# Shaping a minibinder against RbfA

The starting design is a helical minibinder of 94 residues that sits along the C-terminal helix of its target, the 30S ribosome-binding factor RbfA from an unclassified Spiroplasma.

Target: MVNVKFQRLQTTIQRLLTNILQKEIKDENEVLQKLIITEVKLNNDRTIAKVYYDSLVFQEQKPIIELAIKQNLWLIRKKLGQQLTIYKVPQLIFVYDQSLSESRKIEDILNKIKKDSSNF

Starting binder: SRRARELQTIARTLAMILEKLAARFGVEELARFAAFLRRLFPPGADPLKGQKRRLIRVAAEAVELFSERELVSILGPEHRDDVREFIRLTRKYA

This is the structural model for those sequences.
């Protein structure tokens, strides 16, 4: 059973990181602002946060995205620490999660089938 | 476990829905995703870890877009109980 305060911290980190990536980091190829954070999972002692993300252009821009994350990781963590009200800022591990982009493609296909076919 | 069986049930029925739609409308992406679901949620085994999110997102969209009657029309009347259970379980996990 998951502690409510633990879940709230994970959701807070997800919200803060989303804003940081979209508005506070200027990367050369502008790929970080296009990332969608799908989930944040903290380990038990809150020293590591796995940050699950997707991108609609991941397959086309994988090496650029991964490099941009690596090059900016220290700044992303620094800005997260400035916005958290706690003394301990977790290390961040970004993990690609393609569920959003794959699900969206299938969802779009289902919508088109339903729209084009009125009689089932 | 009960959770594993329920997720497998959702995956099997969703795969059948996608296979029928793929065949009817000629959409290979649906057939590939159905094959993917069958590999990730094999019958009689624990589901592959971390794939619940993909399953439930697509299952929930199918339930949103198609009525029970429409899903029965897609699968055939012999699958009415399968459709009812699919809708119930999808809503449980959505």
């Amino acid at each position: 059973m998951v502690n409510v305060k633990f879940q709230r911290l994970q959701t807070t980190i997800q919200r803060l990181l989303t804003n940081i990536l979209q508005k506070e980091i200027k990367d050369e190829n502008e790929v970080l602002q296009k990332l969608i954070i799908t989930e944040v999972k903290l380990n038990n002692d809150r020293t590591i946060a796995k940050v699950y993300y997707d991108s609609l252009v991941f397959q086309e821009q994988k090496p650029i995205i991964e490099l941009a994350i690596k090059q900016n990781l220290w700044l992303i963590r620094k800005k997260l620490g400035q916005q958290l009200t706690i003394y301990k800022v977790p290390q961040l591990i970004f993990v690609y999660d393609q569920s959003l982009s794959e699900s969206r493609k299938i969802e779009d296909i289902l919508n088109k089938i339903k729209k084009d076919s009125s009689n089932f | 476990s009960r959770r594993a069986r329920e997720l497998q049930t959702i995956a099997r029925t969703l795969a059948m829905i996608l296979e029928k739609l793929a065949a009817r409308f000629g959409v290979e992406e649906l057939a590939r995703f159905a094959a993917f679901l069958r590999r990730l949620f094999p019958p009689g085994a624990d589901p592959l870890k971390g794939q619940k999110r993909r399953l439930i997102r697509v299952a929930a969209e199918a339930v949103e877009l198609f009525s029970e009657r429409e899903l029965v029309s897609i699968l055939g009347p012999e699958h009415r109980d399968d459709v009812r259970e699919f809708i119930r379980l999808t809503r449980k996990y959505a």

The binder's Phe25, Leu30, Phe33, Val58 and Leu65 cover a hydrophobic stripe formed by target Ile106, Ile109, Leu110, Ile113 and Phe120. Salt bridges flank it, including one from binder Arg57 to target Glu107.

All structures and binding outcomes here are computational estimates, and none has been measured. Each mutant carries substitutions in the binder and is compared with the parent sequence, the best design so far.

## 1. Positions 65 and 69

Leu65 to Ser with Arg69 to Asp has a negative predicted effect. Leu65 lies against target Leu110 and Asn111, while Arg69 has no stable partner. The mutant cannot be placed reliably, perhaps because serine leaves nonpolar surface uncovered.

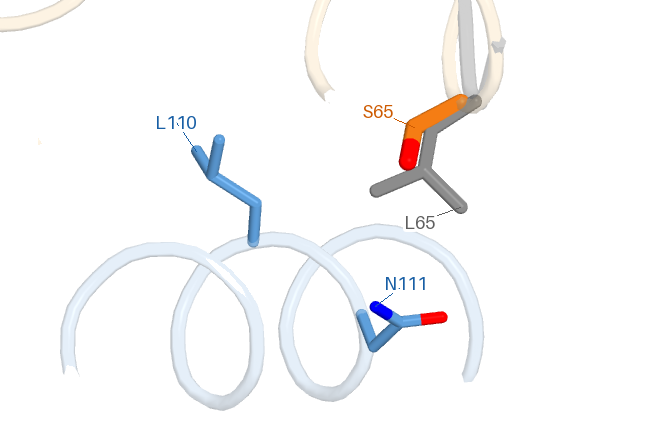
Leu65 to Ser, overlaid on the parent's pose, with the old side chain gray, the new one orange, and target Leu110 and Asn111 blue. The close-ups each come from a single predicted structure, whose polar contacts are dashed; the text follows the consensus of the predictions, so the two can differ.

## 2. Positions 61 and 65

Glu61 to Arg with Leu65 to Gln is predicted to be tolerated. Arg61 turns a like-charge encounter with target Glu107 into a salt bridge, and Gln65 hydrogen-bonds to target Asn111. Lost packing between binder Leu30 and target Leu110 may offset this. The parent sequence stays.

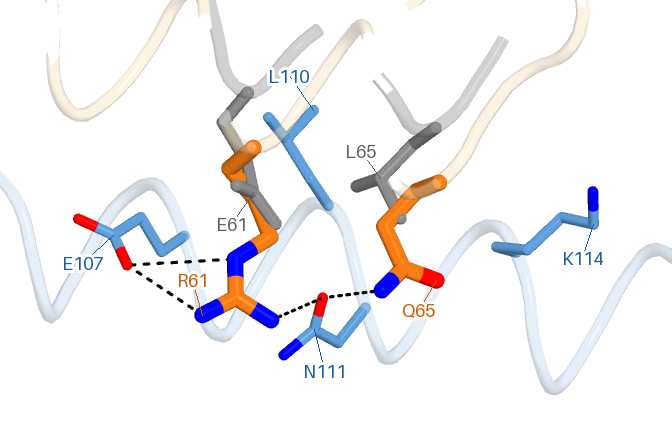
Glu61 to Arg and Leu65 to Gln, with target Glu107, Leu110, Asn111 and Lys114.

## 3. Positions 42 and 54

With Pro42 to Ala and Arg54 to Met, the modelled interface improves, and both are carried forward. Position 54 trades a salt bridge with target Glu102 for packing against Ser103, still touching Ser99. Flexible, uncharged methionine may fit these small residues better, though loop position 42 could contribute indirectly.

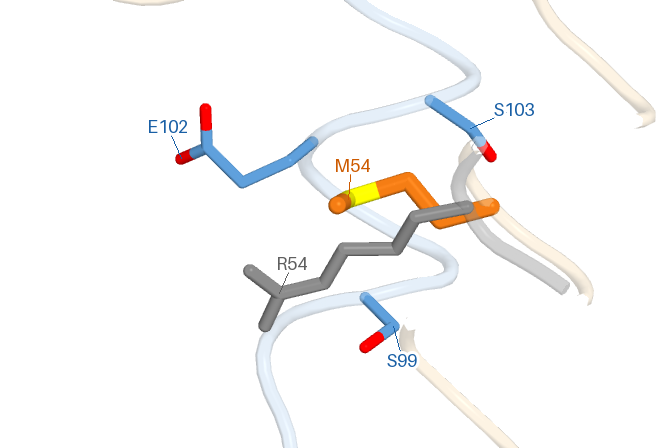
Arg54 to Met in the mutant's pose, with target Ser99, Glu102 and Ser103.

## 4. Positions 46 and 73

Asp46 to Asn with Ser73 to Arg leaves computed binding about level, so neither is kept. The binder loses a salt bridge to target Lys41, while Arg73 reaches the backbone of target Phe120 with a hydrogen bond. The changes may cancel.

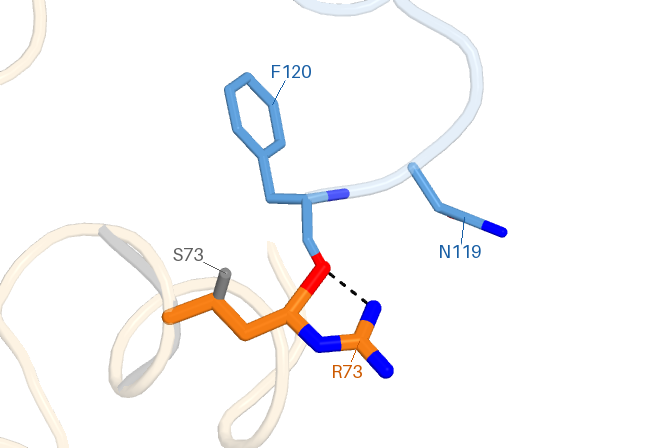
Ser73 to Arg in the mutant's pose, with target Asn119 and Phe120.

## 5. Positions 18 and 50

Leu18 to Lys with Gly50 to Ser is predicted to be severely damaging. No trustworthy pose emerges. Lysine may bring charge against target Leu110, while serine may crowd the spot where Gly50's backbone hydrogen-bonds to target Ser99.

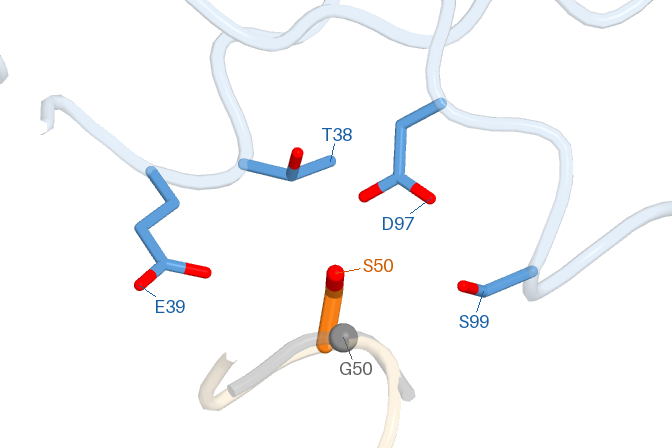
Gly50 to Ser, overlaid on the parent's pose, with target Thr38, Glu39, Asp97 and Ser99.

## 6. Positions 30 and 65

After Leu30 to His and Leu65 to Phe, computed binding goes down sharply. The binder's placement becomes uncertain. Histidine may be too polar for target Ile106 and Ile109, or phenylalanine too bulky beside target Leu110 and Lys114.

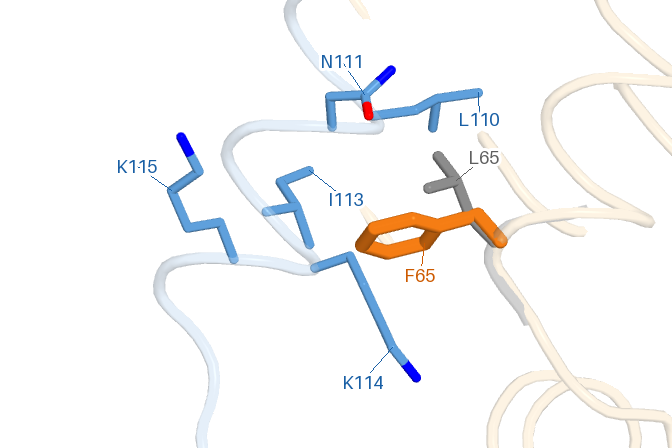
Leu65 to Phe, overlaid on the parent's pose, with target Leu110, Asn111 and Lys114.

## 7. Positions 32 and 49

For Arg32 to Lys with Lys49 to Glu, the predicted effect is positive, and both join the parent sequence. The contacts do not readily explain why. Position 32 has no lasting target partner, and position 49 keeps its backbone hydrogen bond to target Glu39 but loses packing there. Elsewhere, binder Arg57 gains packing against target Glu107.

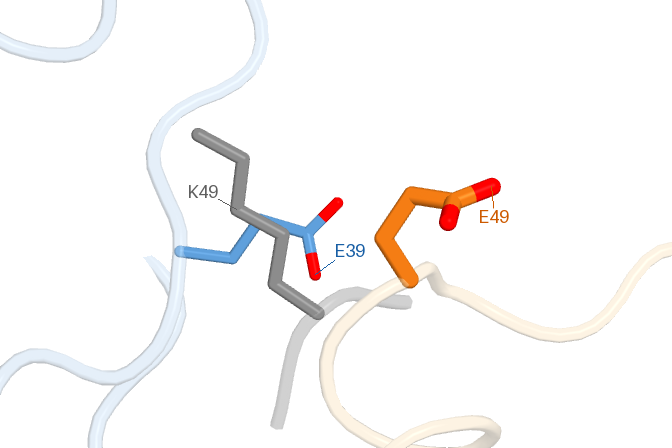
Lys49 to Glu beside target Glu39.

## 8. Positions 25 and 30

Phe25 to Gln with Leu30 to Phe is predicted to be neutral, and the parent sequence stands. Gln25 gives up target Ser117 and Phe120, whereas Phe30 extends to target Leu110 and Ile113. Better coverage in the middle of the stripe may compensate for less at its end.

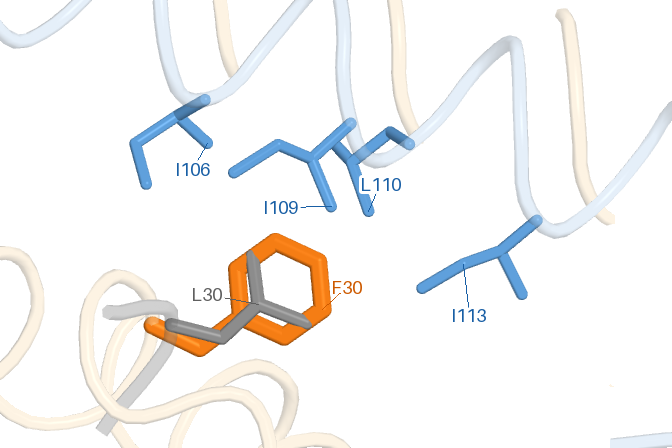
Leu30 to Phe among target Ile106, Ile109, Leu110 and Ile113.

## 9. Positions 18 and 54

With Leu18 to Met and Met54 to Leu, the modelled interface deteriorates. Both positions keep their partners, but binder Phe33 and Arg57 lose contact with target Ser103. Branched leucine may disturb the local fit, although Met18 could also be responsible.

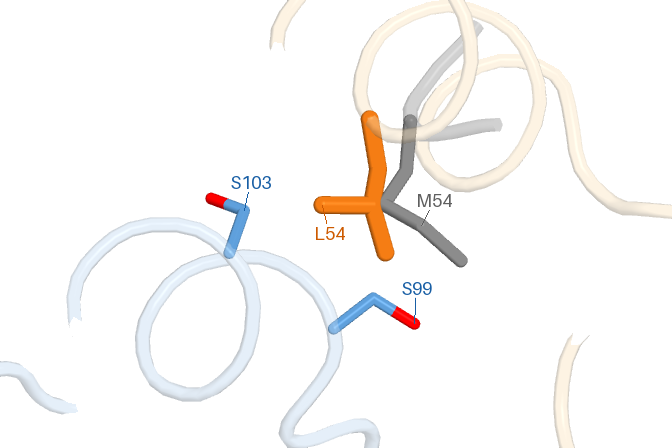
Met54 to Leu beside target Ser99 and Ser103.

## 10. Positions 24 and 61

Arg24 to Leu and Glu61 to Gln make little difference to computed binding and are not retained. Leu24 lets go of target Asn119 and Phe120, while Gln61 adds a possibly compensating hydrogen bond to the backbone of target Glu107.

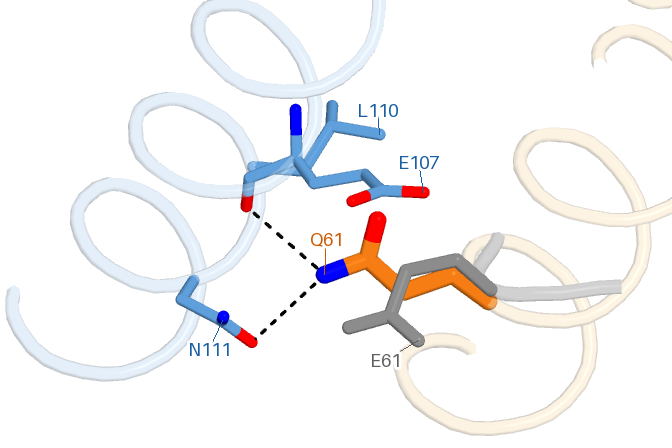
Glu61 to Gln with target Glu107, Leu110 and Asn111.

## 11. Positions 29 and 48

Glu29 to Ala with Leu48 to Thr lowers computed binding. Glu29 rests against target Lys105 and Ile109, whereas alanine only grazes the stripe. Thr48 keeps target Tyr52 but swaps packing against target Glu39 for a hydrogen bond. The smaller side chains may cover too little.

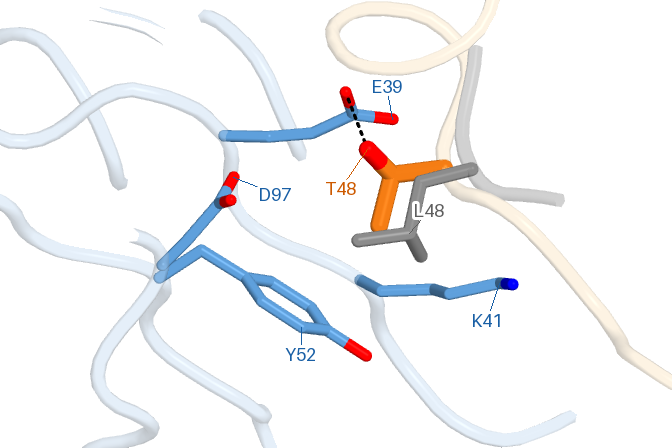
Leu48 to Thr with target Glu39, Lys41, Tyr52 and Asp97.

## 12. Positions 51 and 54

Gln51 to Lys with Met54 to His is predicted to be damaging. Position 51 moves its hydrogen bond from target Asp97 to Ser99, and position 54 shifts from target Ser103 to Leu100. A rigid ring may follow this surface less well than methionine.

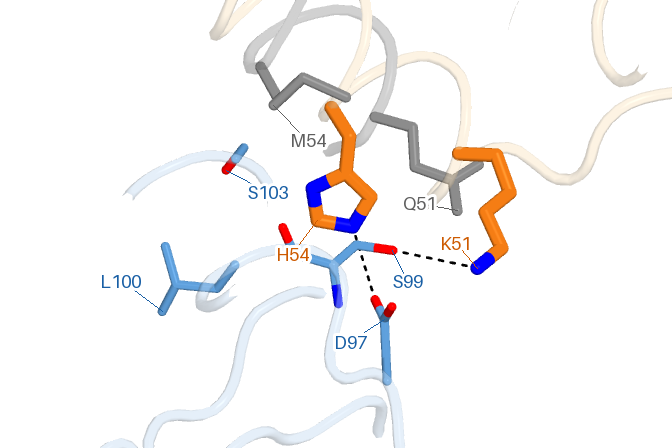
Gln51 to Lys and Met54 to His, with target Asp97, Ser99, Leu100 and Ser103.

## 13. Positions 48 and 70

For Leu48 to Glu with Glu70 to Gln, the predicted effect is strongly negative. Position 48 loses target Glu39 and Tyr52, plausibly through repulsion between the glutamates. Gln70 also reduces a salt bridge with target Lys114 to a hydrogen bond, so either substitution could matter.

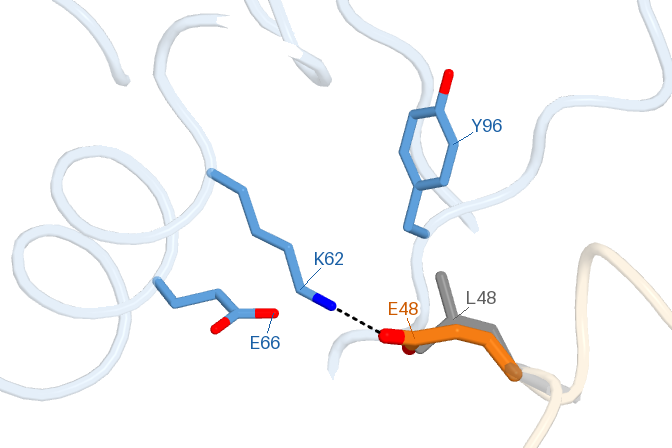
Leu48 to Glu in the mutant's pose, with target Lys62, Glu66 and Tyr96.

## 14. Positions 33 and 36

Phe33 to His with Phe36 to Lys is predicted to be advantageous, and both are kept. His33 still touches target Glu102 and Ile106 and adds a hydrogen bond to the former. Position 36 leaves target Ser99 for a salt bridge with the same glutamate. Polar partners probably suit this carboxylate better than phenyl rings do.

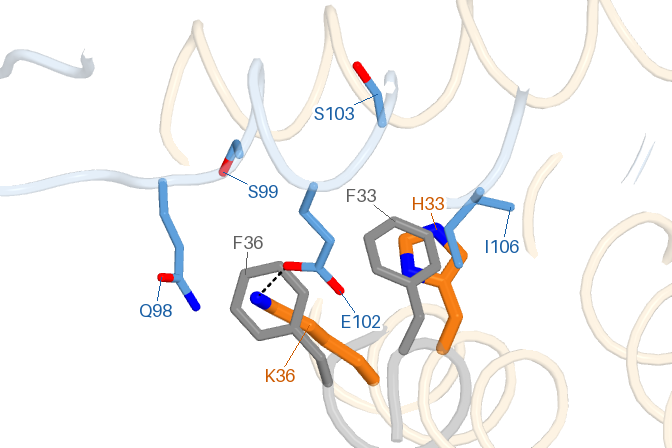
Phe33 to His and Phe36 to Lys, with target Ser99, Glu102, Ser103 and Ile106.

## 15. Positions 29 and 49

With Glu29 to Tyr and Glu49 to Asn, computed binding goes down. This is hard to read from the contacts, since Tyr29 adds target Lys105 and Asn49 removes a like charge near target Glu39. Binder Leu30's separation from target Leu110 may contribute.

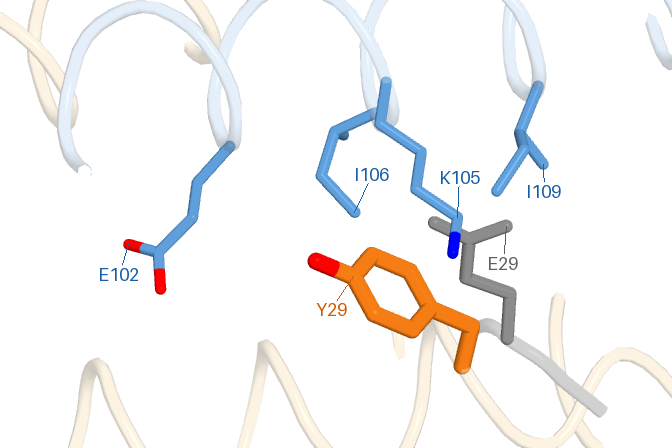
Glu29 to Tyr with target Glu102, Lys105, Ile106 and Ile109.

## 16. Positions 36 and 54

Lys36 to Ser with Met54 to Arg makes the modelled interface deteriorate. Serine cannot keep the salt bridge to target Glu102, and Arg54 leaves that residue while reaching target Thr38 and Leu100. Losing hold of the glutamate is a likely cause.

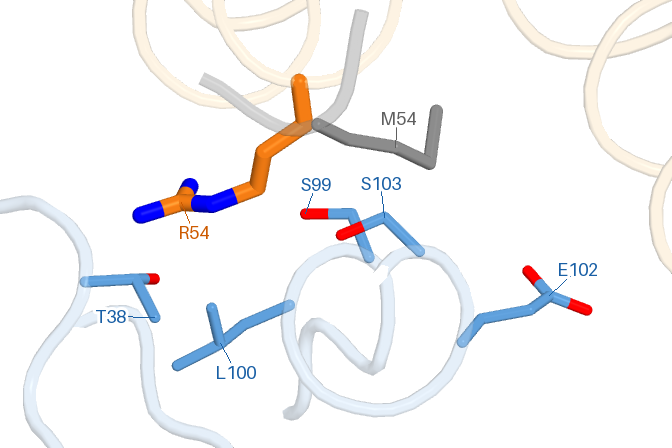
Met54 to Arg with target Thr38, Ser99, Leu100, Glu102 and Ser103.

## What RbfA wants from a binder

The best design is mutant 14, with far better predicted binding than the start. It carries Arg32 to Lys, Phe33 to His, Phe36 to Lys, Pro42 to Ala, Lys49 to Glu and Arg54 to Met.

Final binder: SRRARELQTIARTLAMILEKLAARFGVEELAKHAAKLRRLFAPGADPLEGQKRMLIRVAAEAVELFSERELVSILGPEHRDDVREFIRLTRKYA

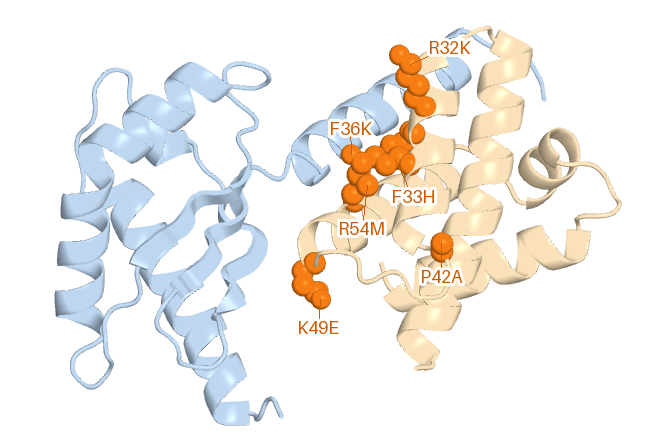
The final complex, with the target pale blue, the binder pale orange and side chains that differ from the start as orange spheres.

Because substitutions come in pairs, preferences at single positions are inferences. The predictions favor nonpolar cover for the target's hydrophobic stripe, supplied by binder Leu18, Phe25, Leu30, Val58 and Leu65, along with Leu48 against target Tyr52. Gln25, Phe30 and Gln65 are tolerated in the pairings tried.

Around that core, they favor complementary polar groups: binder His33 and Lys36 for target Glu102, binder Arg57 for target Glu107, and binder Glu70 for target Lys114. Beside target Ser99 and Ser103, designs with flexible methionine at binder position 54 fare better than those with arginine, leucine or histidine.

In the binder, the predictions argue against charge at 18 or 48, histidine at 30, serine or phenylalanine at 65, and replacing Glu29 or Gly50.